# Swapping residues in a nanobody against a response regulatory domain-containing protein

Target, a response regulatory domain-containing protein: MRKILAVDDDKDILEVLQFILEDSGYQVDTLSDGHQLFECLNNSLPDLILMDIMLNGLDGRDLCKNVKLNIKTHSIPVIMISASHTISDVLKQDCAPDDFLAKPFDINILLNKIQRQFAA

Starting nanobody, numbered sequentially along its chain: QVQLVESGGGSVQAGGSLRLSCAASGVTLSEVVVGWFRQAPGKQREFVAAIARYRGRTYYADSVKGRFTITRDNAKNTMYLQMDSLKPEDTAVYYCNAYYKGESGRKDTYWGQGTQVTVSS

Computed backbone of the complex, before any changes:
Amino acid sequence: MRKILAVDDDKDILEVLQFILEDSGYQVDTLSDGHQLFECLNNSLPDLILMDIMLNGLDGRDLCKNVKLNIKTHSIPVIMISASHTISDVLKQDCAPDDFLAKPFDINILLNKIQRQFAA
Amino acid sequence: QVQLVESGGGSVQAGGSLRLSCAASGVTLSEVVVGWFRQAPGKQREFVAAIARYRGRTYYADSVKGRFTITRDNAKNTMYLQMDSLKPEDTAVYYCNAYYKGESGRKDTYWGQGTQVTVSS
């Protein structure tokens, strides 16, 4: 069973993601405080990370960069989620995420992007 | 013991409306994530709508957004799905579902038996 870590400061979004993705056969863990990301990763490595860019007091792009620079985590796919026009800039940066999803997001597009990461 | 009982399914012409109900016992719907999934013959079960626990926000699959409305009546411990402007592609068995994370961190999901919705052109 593939494990997904969802990182977003909106607890309602996290629980709805669990509700939807667990029905699709994934194990879903959530994190509402991005400061705890690397402690969480040290305890258990997911097979994919869903990460919001706007994390209360943090920038998810910086967290994604740190995931990609870390020897233990760099191979974990990261899909960034954002409500902004910065999508193209995020995909061009060093240590870019593996994919990007605009808010508000289409549930079917999310599922397809996750499936593509596991097929690759 | 958690029980979810759906009702309100049936047959309707395209463009018509139906209202599904999900009566719950053994769980308080305002303390969990509740929602609807559907499964058409030969297809995978798909998400339809949900009500989140903390702020009660509603979420919809894009295919039903603007046509379906999910609500919760806390006094009756019952969830509803109002389905308007129904299309033949909405034909499916509709299941209510409750998702709960207990005090120990244990995650549980509970399903109703399902109710058939048939939309004819």

All structures and binding outcomes here are computed predictions, and none comes from an assay.

## Y99E

Q: The binder's Y99, in CDR3, rests against target Q18 and F19. Which way, if any, does Y99E move binding?

A: Sharply downward in the prediction, so Y99 stays. The mutant cannot be placed reliably on the target. A charged carboxylate probably suits the F19 ring poorly.

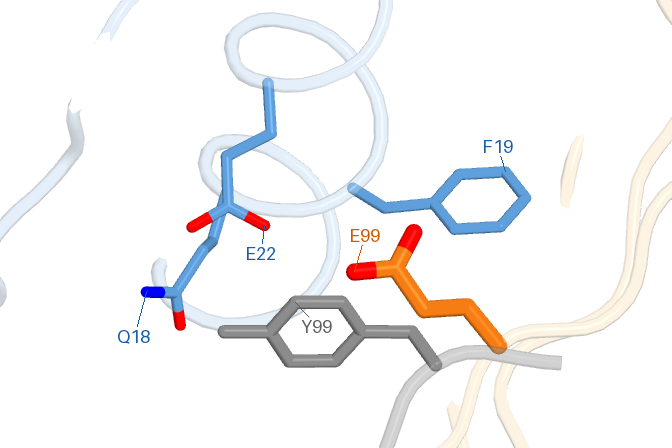
Y99E is shown with the old side chain gray, the new one orange, and target Q18, F19 and E22 blue. Here and below, any dashes link polar atoms that lie close in one sampled model; only those that persist from model to model count as bonds in the text.

## A52R

Q: The binder's A52, in CDR2, touches target D12. Would you keep A52R or drop it?

A: Drop it; predicted binding suffers badly. No dependable binding mode emerges. Although arginine complements aspartate's charge, it may be too large here.

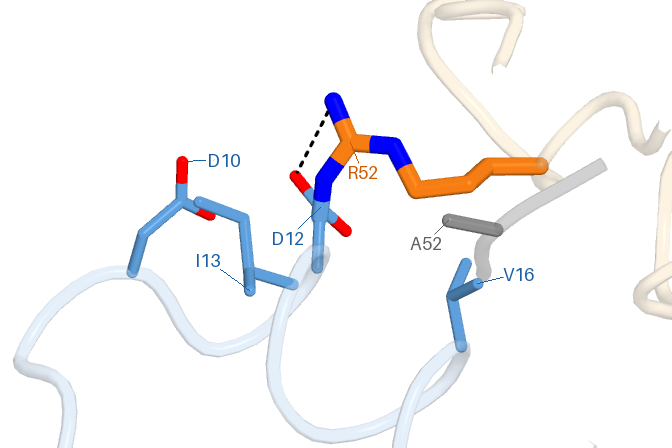
A52R is shown with target D10, D12, I13 and V16.

## R57S

Q: The binder's R57, in CDR2, forms a salt bridge with target D10. Briefly, what does R57S do to binding?

A: It improves predicted binding, and the mutant becomes the running best. Serine trades the bridge for a hydrogen bond to target D12, and binder R55 gains packing against that aspartate. A shorter side chain may help the loop settle around it.

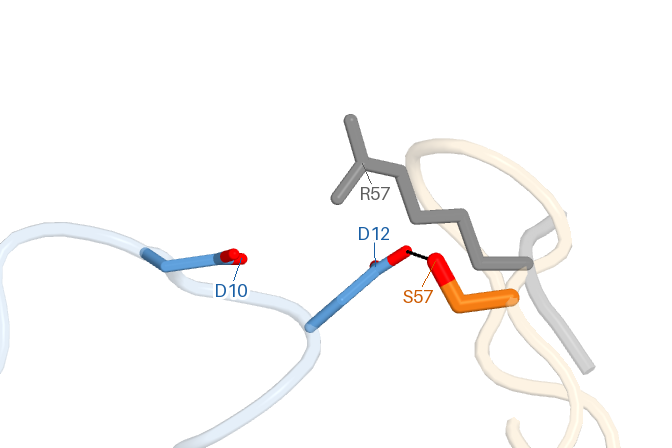
R57S is shown with target D10 and D12.

## R53S

Q: The binder's R53, in CDR2, lies against target E15 in a salt bridge. Does R53S favor or disfavor binding?

A: It favors predicted binding, and the swap is carried forward. S53 hydrogen-bonds to E15 through both backbone and side chain, and binder G56 gains a backbone hydrogen bond to target D12. Close hydrogen bonding seems to outweigh the lost charge pair.

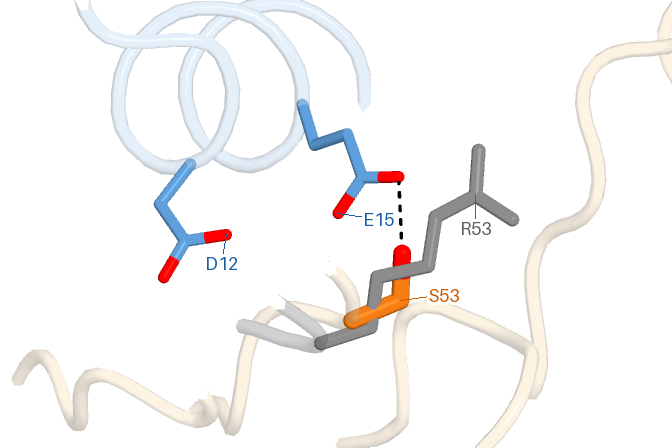
R53S is shown with target D12 and E15.

## K107R

Q: The binder's K107, in CDR3, forms a salt bridge with target E22 and a hydrogen bond to the backbone of target V28. In which direction, if any, does K107R shift binding?

A: Neither way in the prediction, so lysine stays. Arginine keeps those contacts and adds a bridge to target D29, whose benefit may be offset by the cost of shedding water.

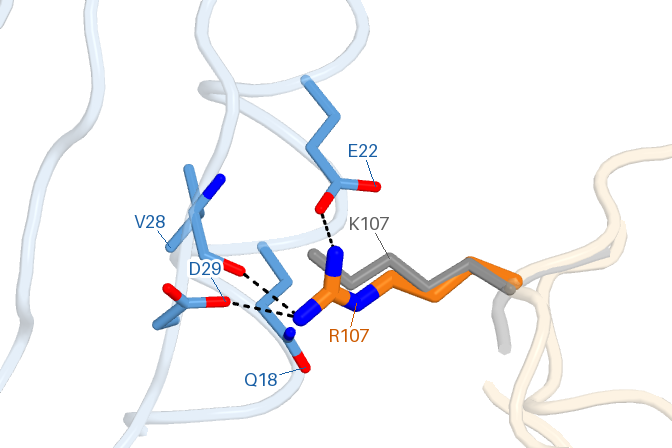
K107R is shown with target E22, V28 and D29.

## A50Q

Q: The binder's A50, in CDR2, sits against target F19. Is A50Q one to keep or drop?

A: Drop it; modelled binding is far worse. Glutamine still meets F19, but binder V33 and F47 lose that ring. Binder R55 loses a salt bridge to target D12, although binder Y54 gains contact there. The longer, polar side chain probably disrupts the hydrophobic cluster.

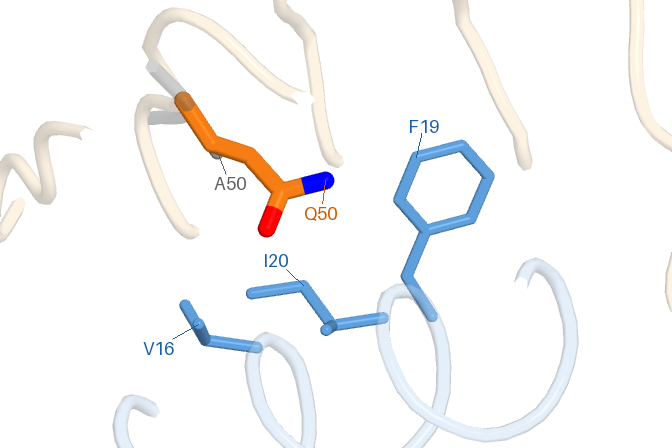
A50Q is shown with target V16, F19 and I20.

## S53D

Q: The binder's S53 hydrogen-bonds to target E15. In short, how does S53D affect binding?

A: It greatly impairs predicted binding, so serine stays. Only the backbone hydrogen bond survives, and the new negative charge is probably repelled by nearby target D12 and E15.

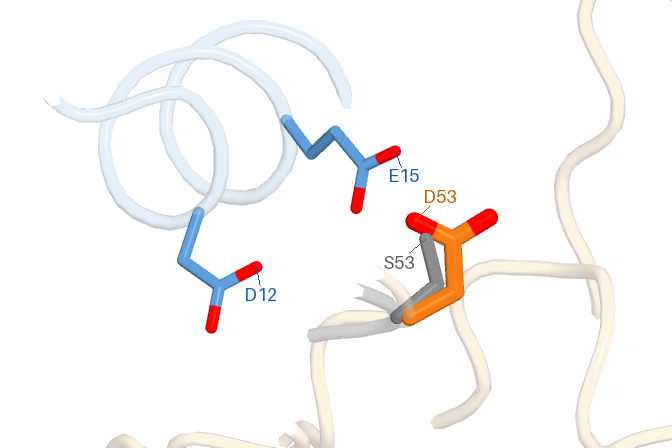
S53D is shown with target D12 and E15.

## N97M

Q: The binder's N97, in CDR3, contacts target F19. Does N97M work for or against binding?

A: Against it, the prediction says, so asparagine stays. Methionine also touches F19, and the contacts do not explain the decline.

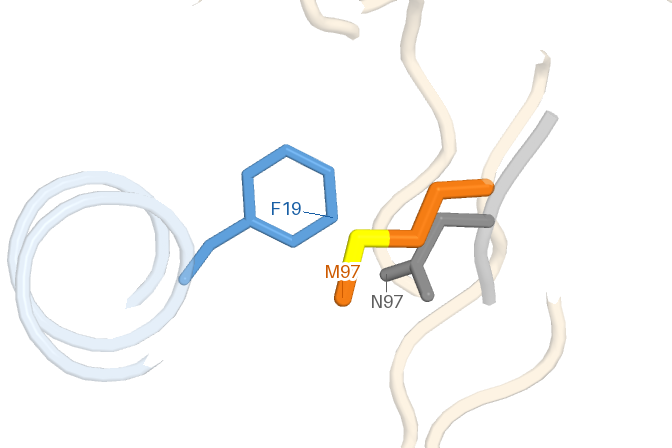
N97M is shown with target F19.

## R55N

Q: The binder's R55, in CDR2, forms salt bridges with target D10 and D12, and meets D12 through packing and a backbone hydrogen bond. Where does R55N take binding?

A: Steeply downward in the model, so arginine stays. Asparagine retains only the backbone bond, suggesting that this acidic patch needs arginine's reach and charge.

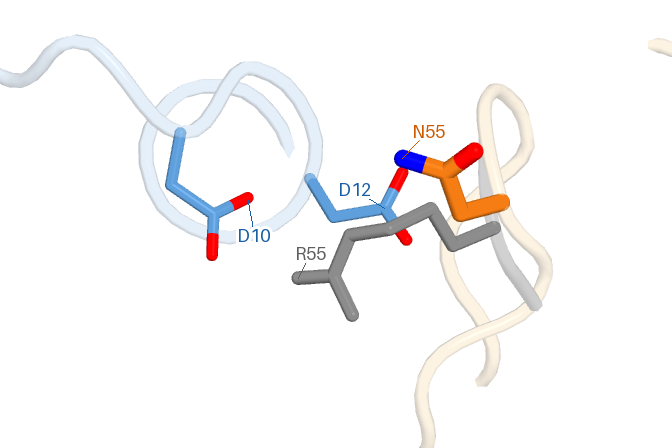
R55N is shown with target D10 and D12.

## Y59I

Q: The binder's Y59, in CDR2, lies across target I13 and V16. Should Y59I be kept or dropped?

A: Dropped; predicted binding suffers. Isoleucine touches V16 but loses I13, probably because it lacks the ring's span.

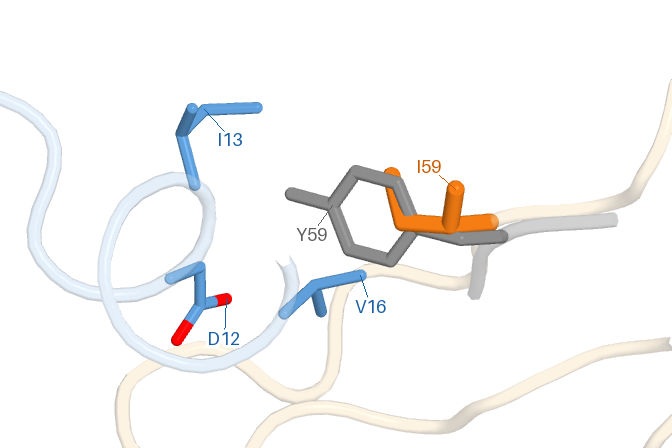
Y59I is shown with target D12, I13 and V16.

## Y99M

Q: In the running best, Y99 touches target Q18, F19 and E22, and hydrogen-bonds to E22. Briefly, what does Y99M mean for binding?

A: It improves computed binding and joins the running best. Methionine keeps Q18 and F19 while giving up E22. A flexible, uncharged side chain may fit this helix surface more comfortably than a rigid ring.

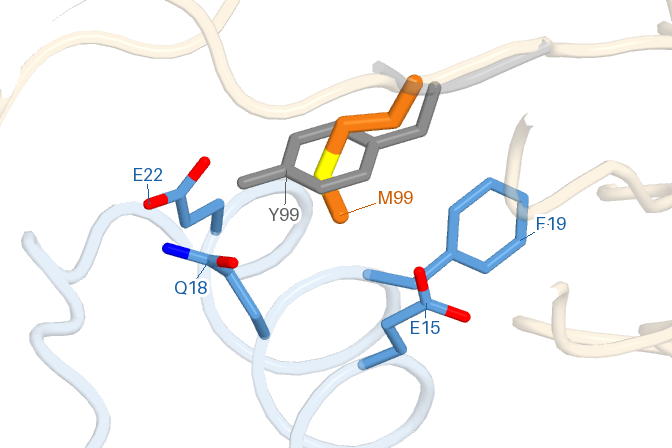
Y99M is shown with target E15, Q18, F19 and E22.

## V34I

Q: The binder's V34, in CDR1, only grazes target F19. Does V34I favor or disfavor binding?

A: It does neither in the prediction, so valine stays. Isoleucine is just as peripheral, and its extra carbon apparently finds nothing useful to contact.

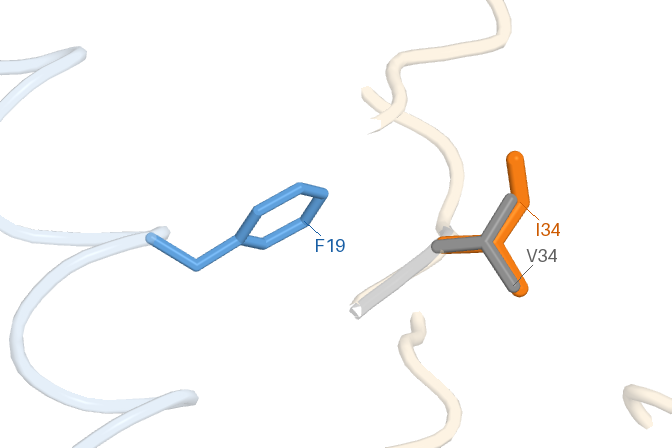
V34I is shown with target F19.

## S53Y

Q: The binder's S53 holds target E15 through backbone and side-chain hydrogen bonds. Does binding rise, fall or hold with S53Y?

A: Predicted binding falls a long way, so serine stays. Tyrosine makes only the backbone bond. Its bulky ring probably carries the hydroxyl too far out to stand in for serine's.

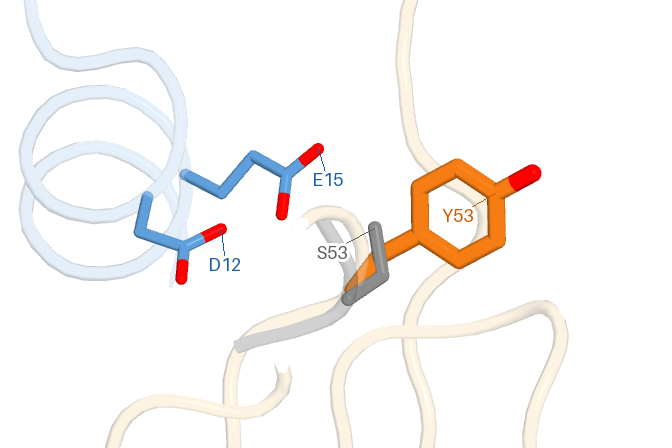
S53Y is shown with target D12 and E15.

## Y59F

Q: The binder's Y59 still covers target I13 and V16. Would you keep the Y59F mutant or drop it?

A: Either would do; predicted binding hardly shifts, and tyrosine stays. Phenylalanine keeps both contacts and also touches target D12, suggesting that the hydroxyl is dispensable.

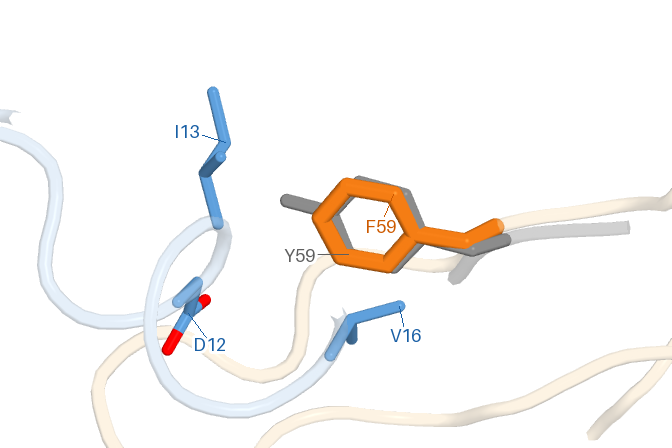
Y59F is shown with target D12, I13 and V16.

## Y59W

Q: The binder's Y59 rests on target I13 and V16. In brief, how does Y59W affect binding?

A: It has no clear predicted effect, and the running best keeps tyrosine. Tryptophan spans the same pair and reaches target F105 as well. Covering I13 and V16 seems to be what matters, and all three aromatic side chains manage it.

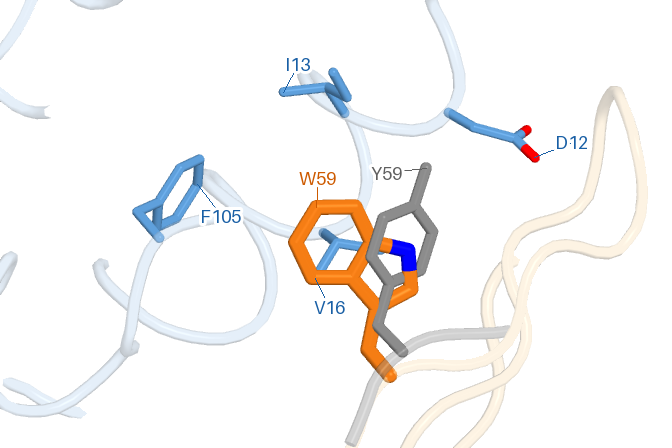
Y59W is shown with target D12, I13, V16 and F105.

## K107R in the Y99M background

Q: With M99 in the running best, the binder's K107 now contacts only target Q18. Does K107R favor or disfavor binding in this setting?

A: Neither, as computed, so lysine stays. Arginine keeps Q18 and adds a hydrogen bond to the backbone of target V28 and a salt bridge with target D29. These polar contacts may again be worth little more than the bonds to water they replace.

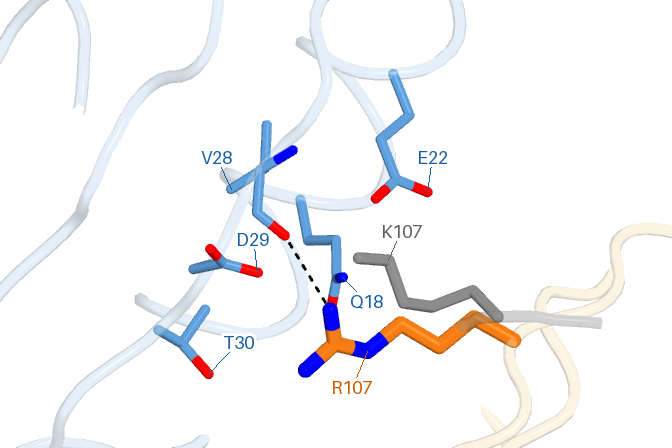
K107R is shown with target Q18, V28 and D29.

## A52N

Q: The binder's A52 sits against target D12. Which way, if any, does A52N move binding?

A: Far downward in the prediction, so alanine stays. The mutant's position on the target is too uncertain to read contacts from. Since both asparagine and arginine fare badly, this spot probably has room for only a very small side chain.

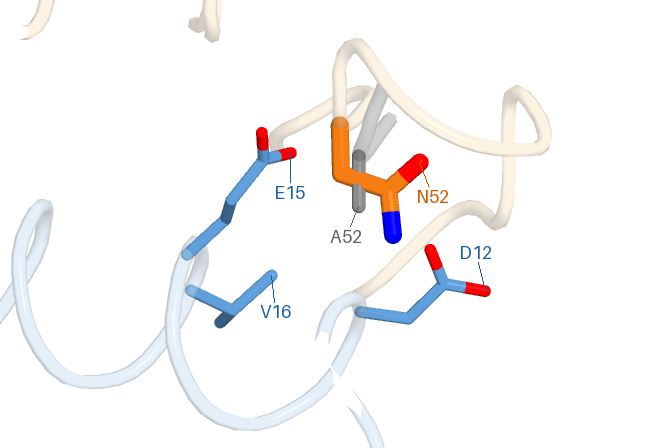
A52N is shown with target D12, E15 and V16.

## V33L

Q: The binder's V33, in CDR1, touches target E15 and F19. Is V33L a swap to keep or drop?

A: Drop it; modelled binding suffers. Leucine keeps both contacts and adds target V16, while binder M99 gains E15. These additions do not explain the decline, though the larger side chain may crowd its neighbors.

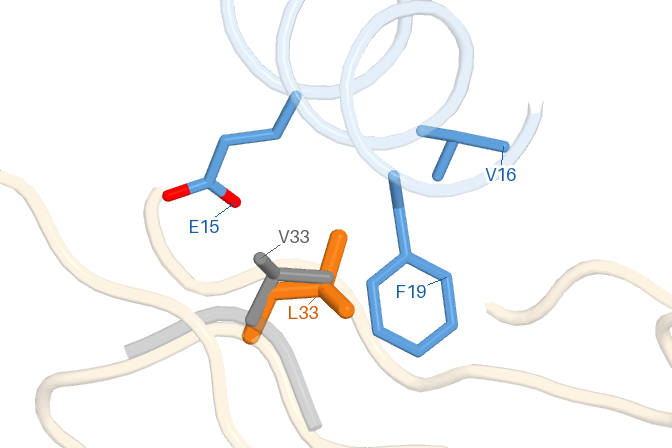
V33L is shown with target E15, V16 and F19.

## R53S+R57S+Y99M

The best design overall carries R53S+R57S+Y99M. It is predicted to bind far better than the starting nanobody, and its interface is modelled with confidence.

Final nanobody: QVQLVESGGGSVQAGGSLRLSCAASGVTLSEVVVGWFRQAPGKQREFVAAIASYRGSTYYADSVKGRFTITRDNAKNTMYLQMDSLKPEDTAVYYCNAMYKGESGRKDTYWGQGTQVTVSS

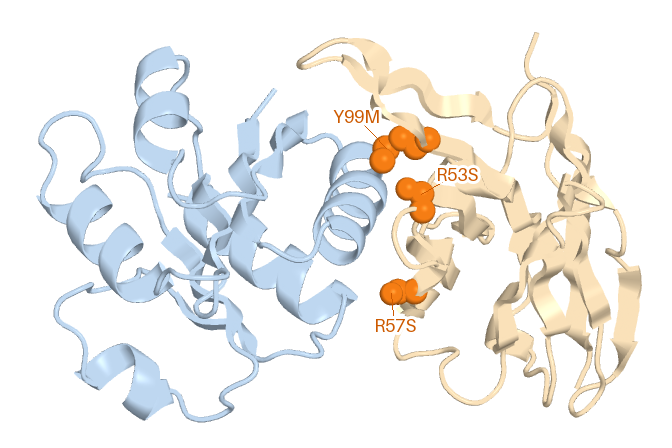
The whole final complex is shown with the target pale blue, the binder pale orange, and the side chains of R53S+R57S+Y99M as orange spheres.

## What this target wants from a binder

At the acidic patch of target D10, D12 and E15, the predictions favor a CDR2 that pairs a well-placed positive charge with close hydrogen bonds. Binder R55 supplies the charge, serines do better than arginines at 53 and 57, and the backbone from 53 to 57 bonds to E15 and D12. Alanine is preferred at 52.

On the hydrophobic helix face, the predictions favor surrounding target F19 with binder V33, F37, F47, A50, N97 and M99, and laying an aromatic ring at binder position 59 across target I13 and V16. Binder R45 adds a salt bridge with target D23, though it is untested by any swap, as are F37 and F47.

The predictions argue against larger side chains at binder positions 33, 50 and 52, negative charge at 53 or 99, tyrosine at 53, methionine at 97, and giving up R55 or the ring at 59. Extra contacts alone, such as those from binder R107 or W59, bring no clear predicted gain.